Target, the ATP-dependent Clp protease adaptor ClpS from Bacteroidota: MFIDQKTEGEVREEVISTTKDIKDLILFNDDVHTFDFVIKSLMRICSHSAEQAEQSAYIVHNNGKCTVKHGEVSKIKPMCKALTDQGLTAEVK

Starting nanobody, numbered sequentially along its chain: QVQLVESGGGLVQAGGSLRLSCAASGSISNFFAMGWYRQAPGKQRELVATIFSLGSTIYADSVKGRFTISRDNAKNTVYLQMNSLKPEDTAVYYCRHLDYDRRGNFDYWGQGTQVTVSS

Predicted starting complex, target first:
């Protein structure tokens, strides 16, 4: 990829991305779903490793909530919807 | 049901070391997490360290670098090696066992073992 092509195309997308808010995806405890269901959902939807998903599920259980992803709102919102479509409780903040 | 037997607490001078043990027995095939919490008089119970079934660990910031949690899978026993002990580590230390399955009882606590660090 030449720098001129990358600069023109990717600068436009990078500028748009850098002007968008960086947000947190927060998963909340529901006391309904098993740890296994939560772990598998985080791995599938948020691209967690198994170890990351275990720790996140533990923190959610103990603290009531856990940030499970940090990034551009345009990428975070679809993850939030996918989690809520699975019956989990999640928010973008 | 799961039963937890803690041992290894006691009195130690600041700078010293102790090793706590927690042996789990009973219906332990679905273990998710085991670990240690502590409670000092007048304070809320707080996490010290947890080890997960896949072997990853988490620690409270106040004990990182001084405490090490480990597990012997064959004995269903977790250990807490406590080095460079400080008076603020004085507390009752509780073992906790969490099952993957949340039906019925899934969150188990030991009776606690006293750790006292004298200055």
């Amino acid at each position: 990829m030449f720098i001129d092509q990358k600069t023109e195309g990717e600068v436009r997308e990078e500028v748009i991305s850098t002007t968008k808010d960086i947000k947190d995806l927060i998963l909340f405890n529901d006391d309904v779903h098993t740890f296994d269901f939560v772990i598998k959902s985080l791995m599938r939807i948020c691209s967690h490793s198994a170890e990351q998903a275990e720790q996140s599920a533990y923190i959610v259980h103990n603290n009531g909530k856990c940030t499970v992803k940090h990034g551009e709102v345009s990428k975070i919102k679809p993850m939030c919807k996918a989690l809520t479509d699975q019956g989990l409780t999640a928010e973008v903040k | 049901q799961v039963q937890l037997v803690e041992s290894g607490g006691g009195l130690v001078q600041a700078g010293g070391s102790l090793r706590l043990s927690c042996a789990a027995s009973g219906s332990i095939s679905n273990f998710f997490a085991m670990g240690w919490y502590r409670q000092a008089p007048g304070k809320q119970r707080e996490l010290v360290a947890t080890i997960f079934s896949l072997g990853s660990t988490i620690y409270a910031d106040s004990v990182k670098g001084r405490f090490t949690i480990s597990r012997d899978n064959a004995k269903n026993t977790v250990y807490l090696q406590m080095n460079s002990l400080k008076p603020e580590d004085t507390a009752v230390y509780y073992c906790r066992h969490l099952d993957y399955d949340r039906r019925g009882n899934f969150d188990y606590w030991g009776q606690g073992t006293q750790v006292t660090v004298s200055s």

Structures and outcomes here are computed rather than measured, with each substitution's effect inferred from how a model rates the predicted interface.

## Trial 1: Arg102 and Phe106

Serine in place of Arg102 and methionine in place of Phe106, both in the binder's CDR3, are together predicted to be highly beneficial relative to the starting design. Arg102 forms a salt bridge with target Asp31, hydrogen bonds to target His61 and the His33 backbone, and lies against target Thr34 and Phe35. Serine instead rests on Phe35 and makes a backbone-to-backbone hydrogen bond with it. Met106 gives up the phenylalanine's contacts with target Phe35 and His61 and finds no steady partner.

Elsewhere, binder Leu98 reaches target Phe35 and binder Arg96 bonds to target His61. Removing bulk may let the loop settle around Phe35, though neither substitution can be credited alone. This design becomes the reference, the running best on which trials are built and judged.

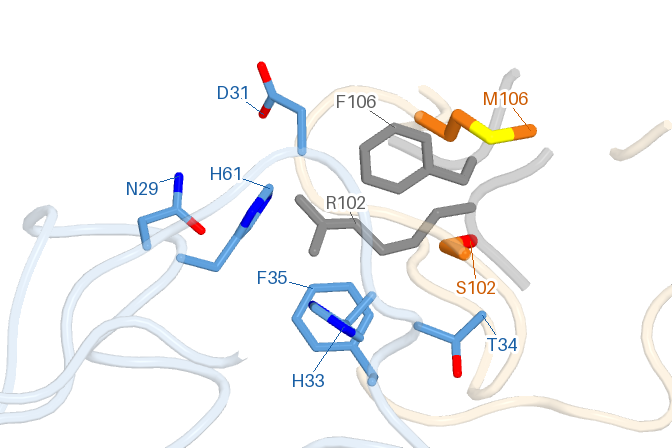
Serine in place of Arg102 and methionine in place of Phe106, with old side chains gray, new ones orange, and target residues including Asp31, Phe35 and His61 blue. Each close-up shows one of several predicted models, with close polar atoms joined by dashes; some don't hold up in repeat predictions, and the text doesn't count them.

## Trial 2: Ser53

With lysine in place of Ser53 in CDR2, the nanobody is predicted to bind more tightly. Either residue only grazes target Glu54, but the neighbours shift: binder Ser56 and the backbone of binder Leu54 gain hydrogen bonds to that glutamate, while bonds to target Gln55 and His61 disappear. Binder Tyr100 also gains contact with target Thr34. A positive charge may suit this acidic stretch of helix even without a salt bridge. Lys53 joins the reference.

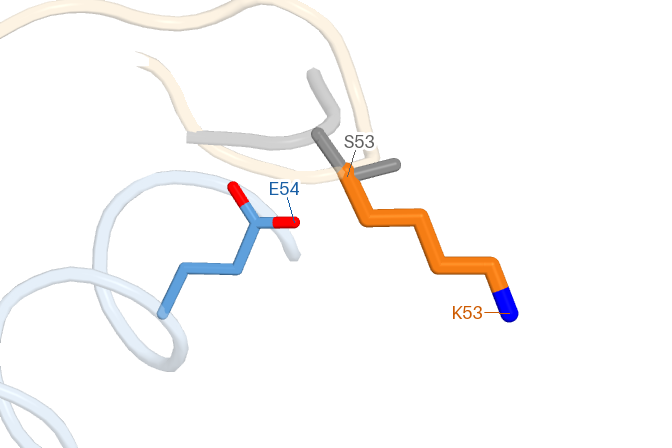
Lysine in place of binder Ser53, near target Glu54.

## Trial 3: Ser56 and Leu98

Arginine in place of Ser56 in CDR2, combined with histidine in place of Leu98 in CDR3, is predicted to be strongly deleterious. The arginine stays against target Glu51 but trades the serine's hydrogen bond to target Glu54 for one to Gln55. Leu98 fits among the rings of target Phe35, Tyr58 and His61, whereas the more polar histidine loses His61. Either the lost bond or a poorer fit in this aromatic patch could be responsible, and neither substitution is kept.

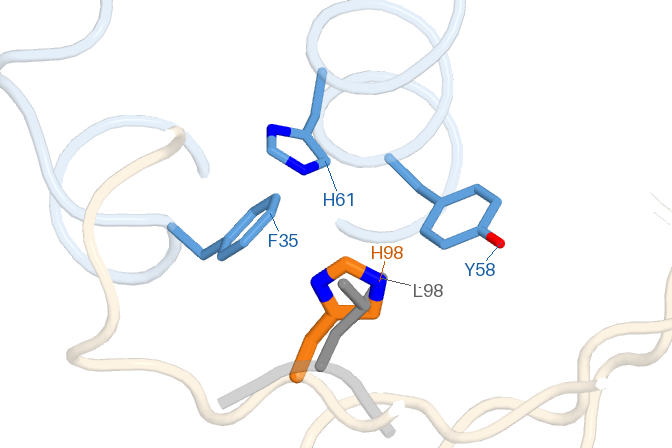
Histidine in place of binder Leu98, with target Phe35, Tyr58 and His61.

## Trial 4: Tyr100

Arginine in place of Tyr100 in CDR3 gives a design predicted to bind much more weakly. The tyrosine lies across target Thr34, Phe35 and Asp36. Of these, arginine keeps only Phe35, adding a salt bridge to target Asp31 and hydrogen bonds to target His61 and the backbones of His33 and Phe35.

These resemble the contacts of binder Arg102 in the starting design. Burying a charged group here may cost more than its polar bonds repay, especially when ring packing is sacrificed. The reference keeps Tyr100.

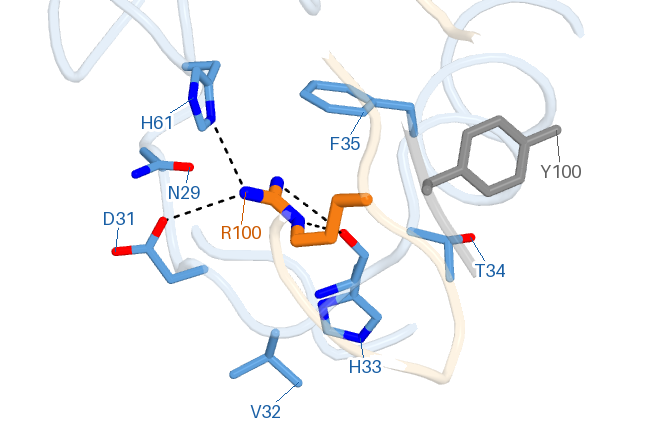
Arginine in place of binder Tyr100, with target residues including Asp31, His33, Phe35 and His61.

## Trial 5: Asp101

Leucine in place of Asp101 in CDR3 is predicted to be deleterious. Both residues merely brush target Thr34, so direct contacts do not explain the result. Binder Tyr100 loses target Thr34 and CDR2 loses hydrogen bonds to target Glu54, although bonds form elsewhere. A hydrophobic side chain with little to rest against may disturb the loop. The substitution is dropped.

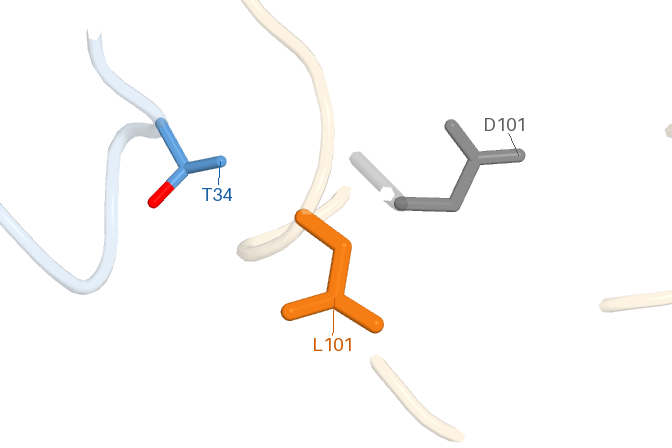
Leucine in place of binder Asp101, near target Thr34.

## Trial 6: Phe52 and Leu54

With lysine in place of Phe52 and arginine in place of Leu54, both in CDR2, the binder is predicted to bind far more weakly. In the reference, Phe52 covers target Glu54, Gln55 and Tyr58, and Leu54 leans on target Ala50 and Glu54. The variant cannot be placed reliably on the target, so its contacts are unknown. Nearby glutamates apparently do not compensate for turning this nonpolar surface into a charged one, though the two effects cannot be separated. The reference stands.

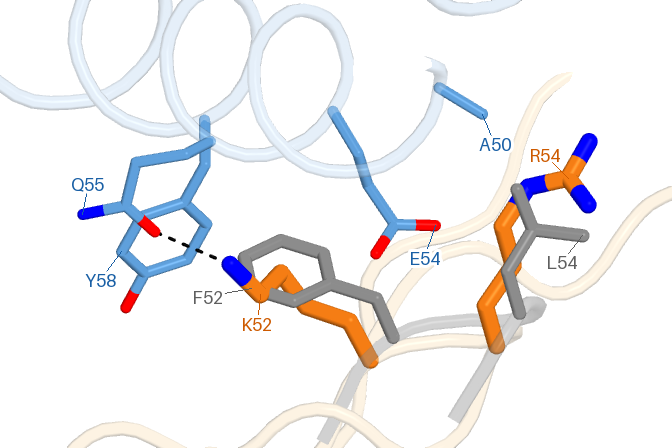
Lysine in place of binder Phe52 and arginine in place of binder Leu54, with target Ala50, Glu54, Gln55 and Tyr58.

## Trial 7: Leu54

Phenylalanine in place of Leu54 is predicted to be neutral. The ring meets target Ala50 and Glu54 just as leucine does, and the backbone hydrogen bond to Glu54 persists. The extra bulk finds no new partner, and leucine stays.

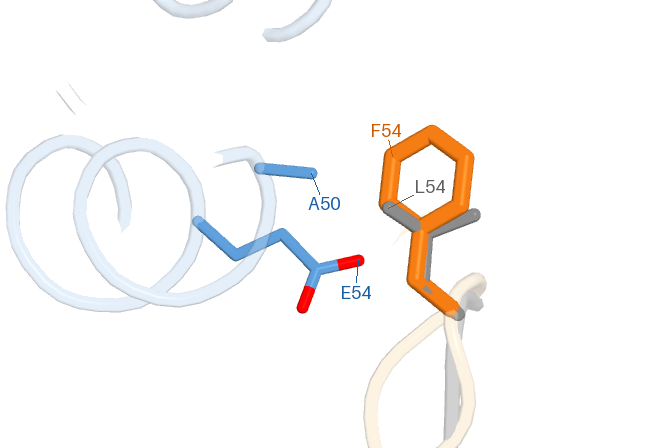
Phenylalanine in place of binder Leu54, beside target Ala50 and Glu54.

## Trial 8: Asp99

Serine in place of Asp99 in CDR3 is predicted to be beneficial. Each makes only glancing contact with target Phe35, so the contacts offer no explanation. Possibly the loop adopts its bound shape more easily, or removing this charge eases repulsion from an acidic target surface. Ser99 is carried forward in the new reference.

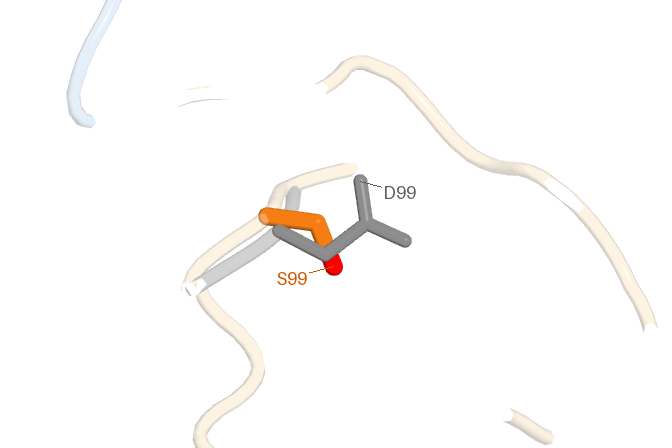
Serine in place of binder Asp99, with no target residue close enough to be drawn.

## Trial 9: Leu54 and Tyr100

Glycine in place of Leu54, together with phenylalanine in place of Tyr100, leaves predicted binding about the same. Glycine gives up the packing against target Ala50 and Glu54 but preserves the backbone hydrogen bond to Glu54, which needs no side chain. Phenylalanine covers target Thr34, Phe35 and Asp36 as tyrosine does. Unless opposing effects cancel, both the leucine side chain and the tyrosine hydroxyl seem dispensable. The reference is unchanged.

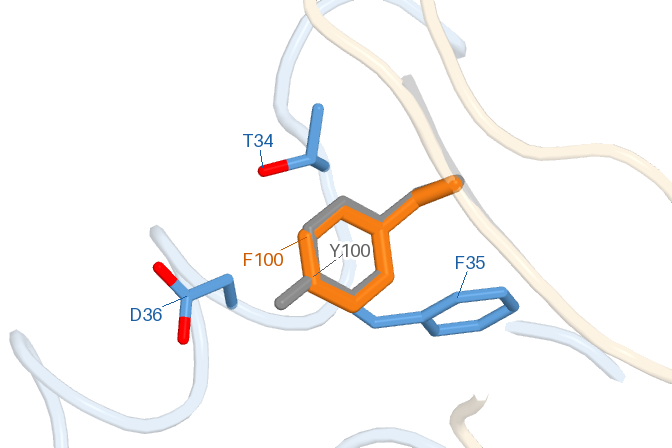
Phenylalanine in place of binder Tyr100, with target Thr34, Phe35 and Asp36.

## Trial 10: Asp101

The predicted effect of serine in place of Asp101 is neutral. Like aspartate, it scarcely reaches target Thr34. This suggests that the cost in trial 5 comes from introducing leucine more than from losing the charge, and that a small polar residue suffices. Asp101 remains.

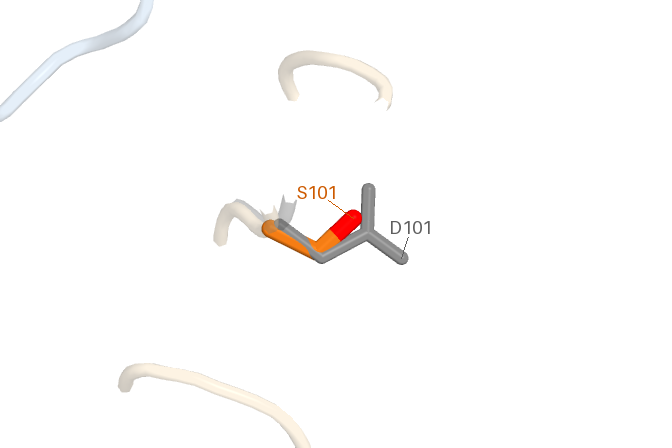
Serine in place of binder Asp101, with no target residue near enough to show.

## Trial 11: Tyr100

On its own, phenylalanine in place of Tyr100 is predicted to be neutral. Contacts with target Thr34, Phe35 and Asp36 all survive. Set beside the arginine in trial 4, this points to the aromatic ring as the useful part. It also implies that the glycine in trial 9 costs little. The reference retains tyrosine.

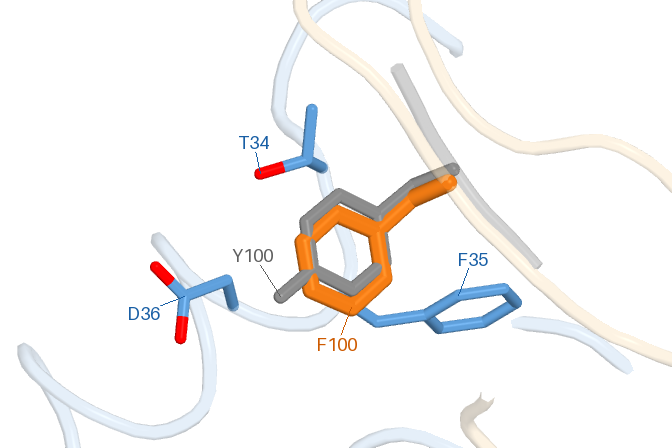
Phenylalanine in place of binder Tyr100, alongside target Thr34, Phe35 and Asp36.

## Trial 12: Ile58 and Gly104

A design with valine in place of Ile58 in CDR2 and histidine in place of Gly104 in CDR3 is predicted to bind about as tightly as the reference. The shorter valine holds target Gln55 but no longer reaches target Tyr58. Histidine, like glycine, hardly meets target Thr34, and binder Tyr100 slips off that threonine. These lost contacts appear secondary, perhaps because other binder residues still surround target Tyr58. Neither substitution is adopted.

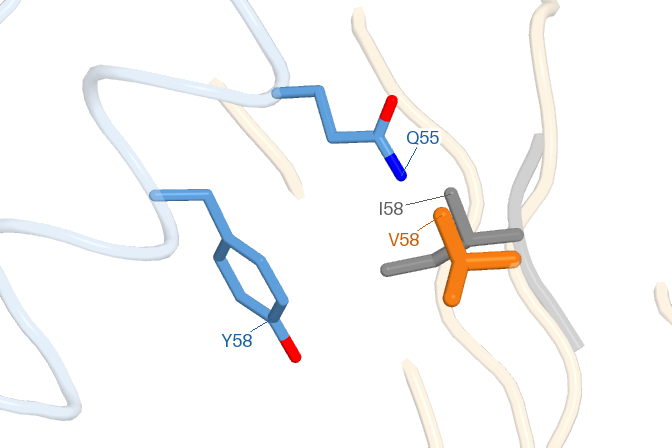
Valine in place of binder Ile58, with target Gln55 and Tyr58.

## Trial 13: Phe52

Methionine in place of Phe52 is predicted to be neutral. It spans the same target residues, Glu54, Gln55 and Tyr58. Binder Thr50 loses its hydrogen bond to target Tyr58, while the binder's framework residues Tyr37 and Leu47 gain packing against target Asn62 and Tyr58, respectively. Position 52 therefore seems to need nonpolar bulk more than a ring. Phenylalanine stays in the reference.

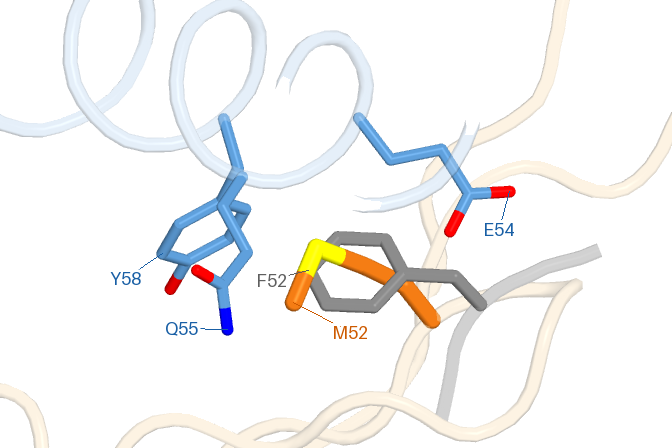
Methionine in place of binder Phe52, with target Glu54, Gln55 and Tyr58.

## Trial 14: Asn105

With alanine in place of Asn105 in CDR3, the nanobody is predicted to bind much more weakly. The asparagine sits against target Thr34 and Phe35 and hydrogen bonds to the Phe35 backbone. Alanine retains only the packing with Phe35, and binder Phe32 and Leu54 lose target Ala57 and Ala50, respectively. The amide probably anchors the loop to backbone exposed at the start of a target helix, which a methyl group cannot do. Asn105 is kept.

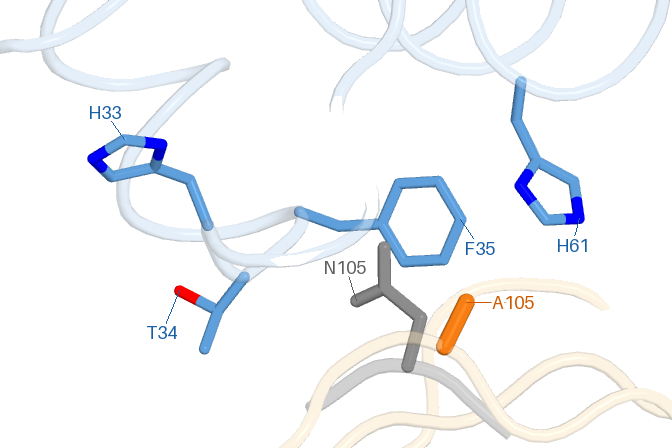
Alanine in place of binder Asn105, with target His33, Thr34, Phe35 and His61.

## Trial 15: Phe32

Leucine in place of Phe32 in CDR1 is predicted to be deleterious. The phenylalanine bridges two helical stretches of the target, touching Phe35 and Ile39 on one and Glu54, Ala57 and Tyr58 on the other. Leucine reaches only Phe35 and Glu54. Although hydrophobic, it seems to lack the length and flat face needed to fill this space. The reference keeps Phe32.

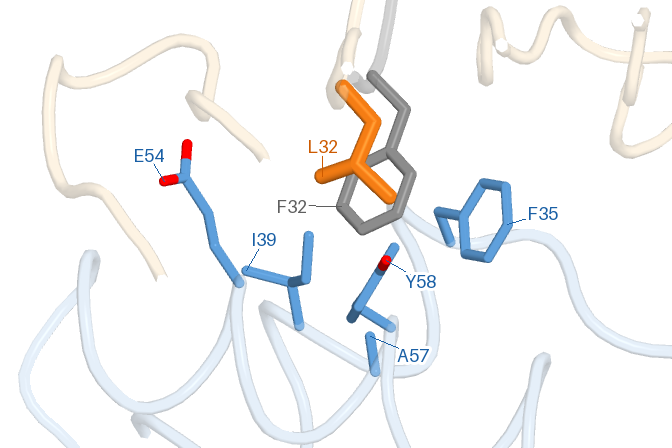
Leucine in place of binder Phe32, with target Phe35, Ile39, Glu54, Ala57 and Tyr58.

## Trial 16: Phe32

Isoleucine in place of Phe32 is predicted to be strongly deleterious. Of the ring's partners, only target Phe35 remains, and new hydrogen bonds from binder Ser56 to target Gln55 and binder Tyr100 to target Asp36 do not compensate. Isoleucine matches leucine in size but branches closer to the backbone, which may further limit its reach between the helices. It is not carried forward.

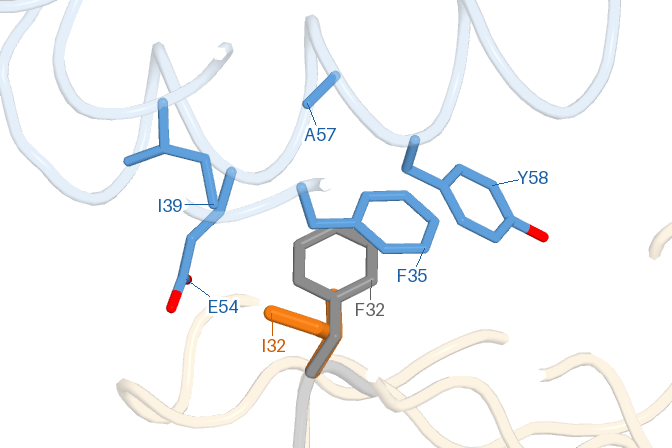
Isoleucine in place of binder Phe32, with target Phe35, Ile39, Glu54, Ala57 and Tyr58.

## What the predictions favor

The best design comes from trial 8 and carries Lys53, Ser99, Ser102 and Met106. Its interface is modelled with confidence, and it is predicted to bind far more tightly than the starting nanobody.

Final sequence: QVQLVESGGGLVQAGGSLRLSCAASGSISNFFAMGWYRQAPGKQRELVATIFKLGSTIYADSVKGRFTISRDNAKNTVYLQMNSLKPEDTAVYYCRHLSYDSRGNMDYWGQGTQVTVSS

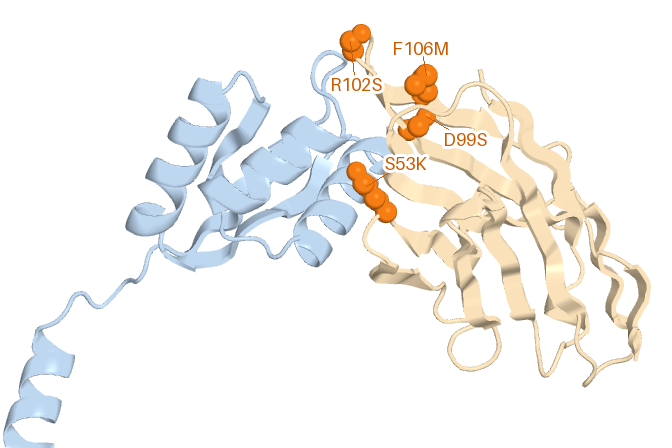
The whole final complex, with the target pale blue, the binder pale orange and side chains that differ from the start as orange spheres.

The predictions favor a binder that encloses target Phe35 and Tyr58 in nonpolar side chains and secures them with hydrogen bonds. The clearest preferences on the binder are phenylalanine at 32, an aromatic ring at 100 and asparagine at 105 to bond to the target backbone. Position 52 accepts phenylalanine or methionine, and leucine appears to suit 98, although it is tested only in a pair. Binder Tyr37, Thr50, Arg96 and Asp107 supply hydrogen bonds along target Tyr58, His61 and Asn62 but remain untested.

Around that core, the predictions favor lysine at binder position 53, serine at 99, and Ser102 paired with Met106, so residues with little direct contact deserve attention. Position 54 tolerates very different sizes while its backbone bonds to target Glu54, and 101 accepts aspartate or serine.

They argue against branched aliphatic residues at 32, arginine at 100, leucine at 101 and alanine at 105, as well as Lys52 with Arg54 and Arg56 with His98. Neither design with an arginine salt bridge to target Asp31 is favored, which suggests that close packing around target Phe35 is worth more here than extra polar bonds.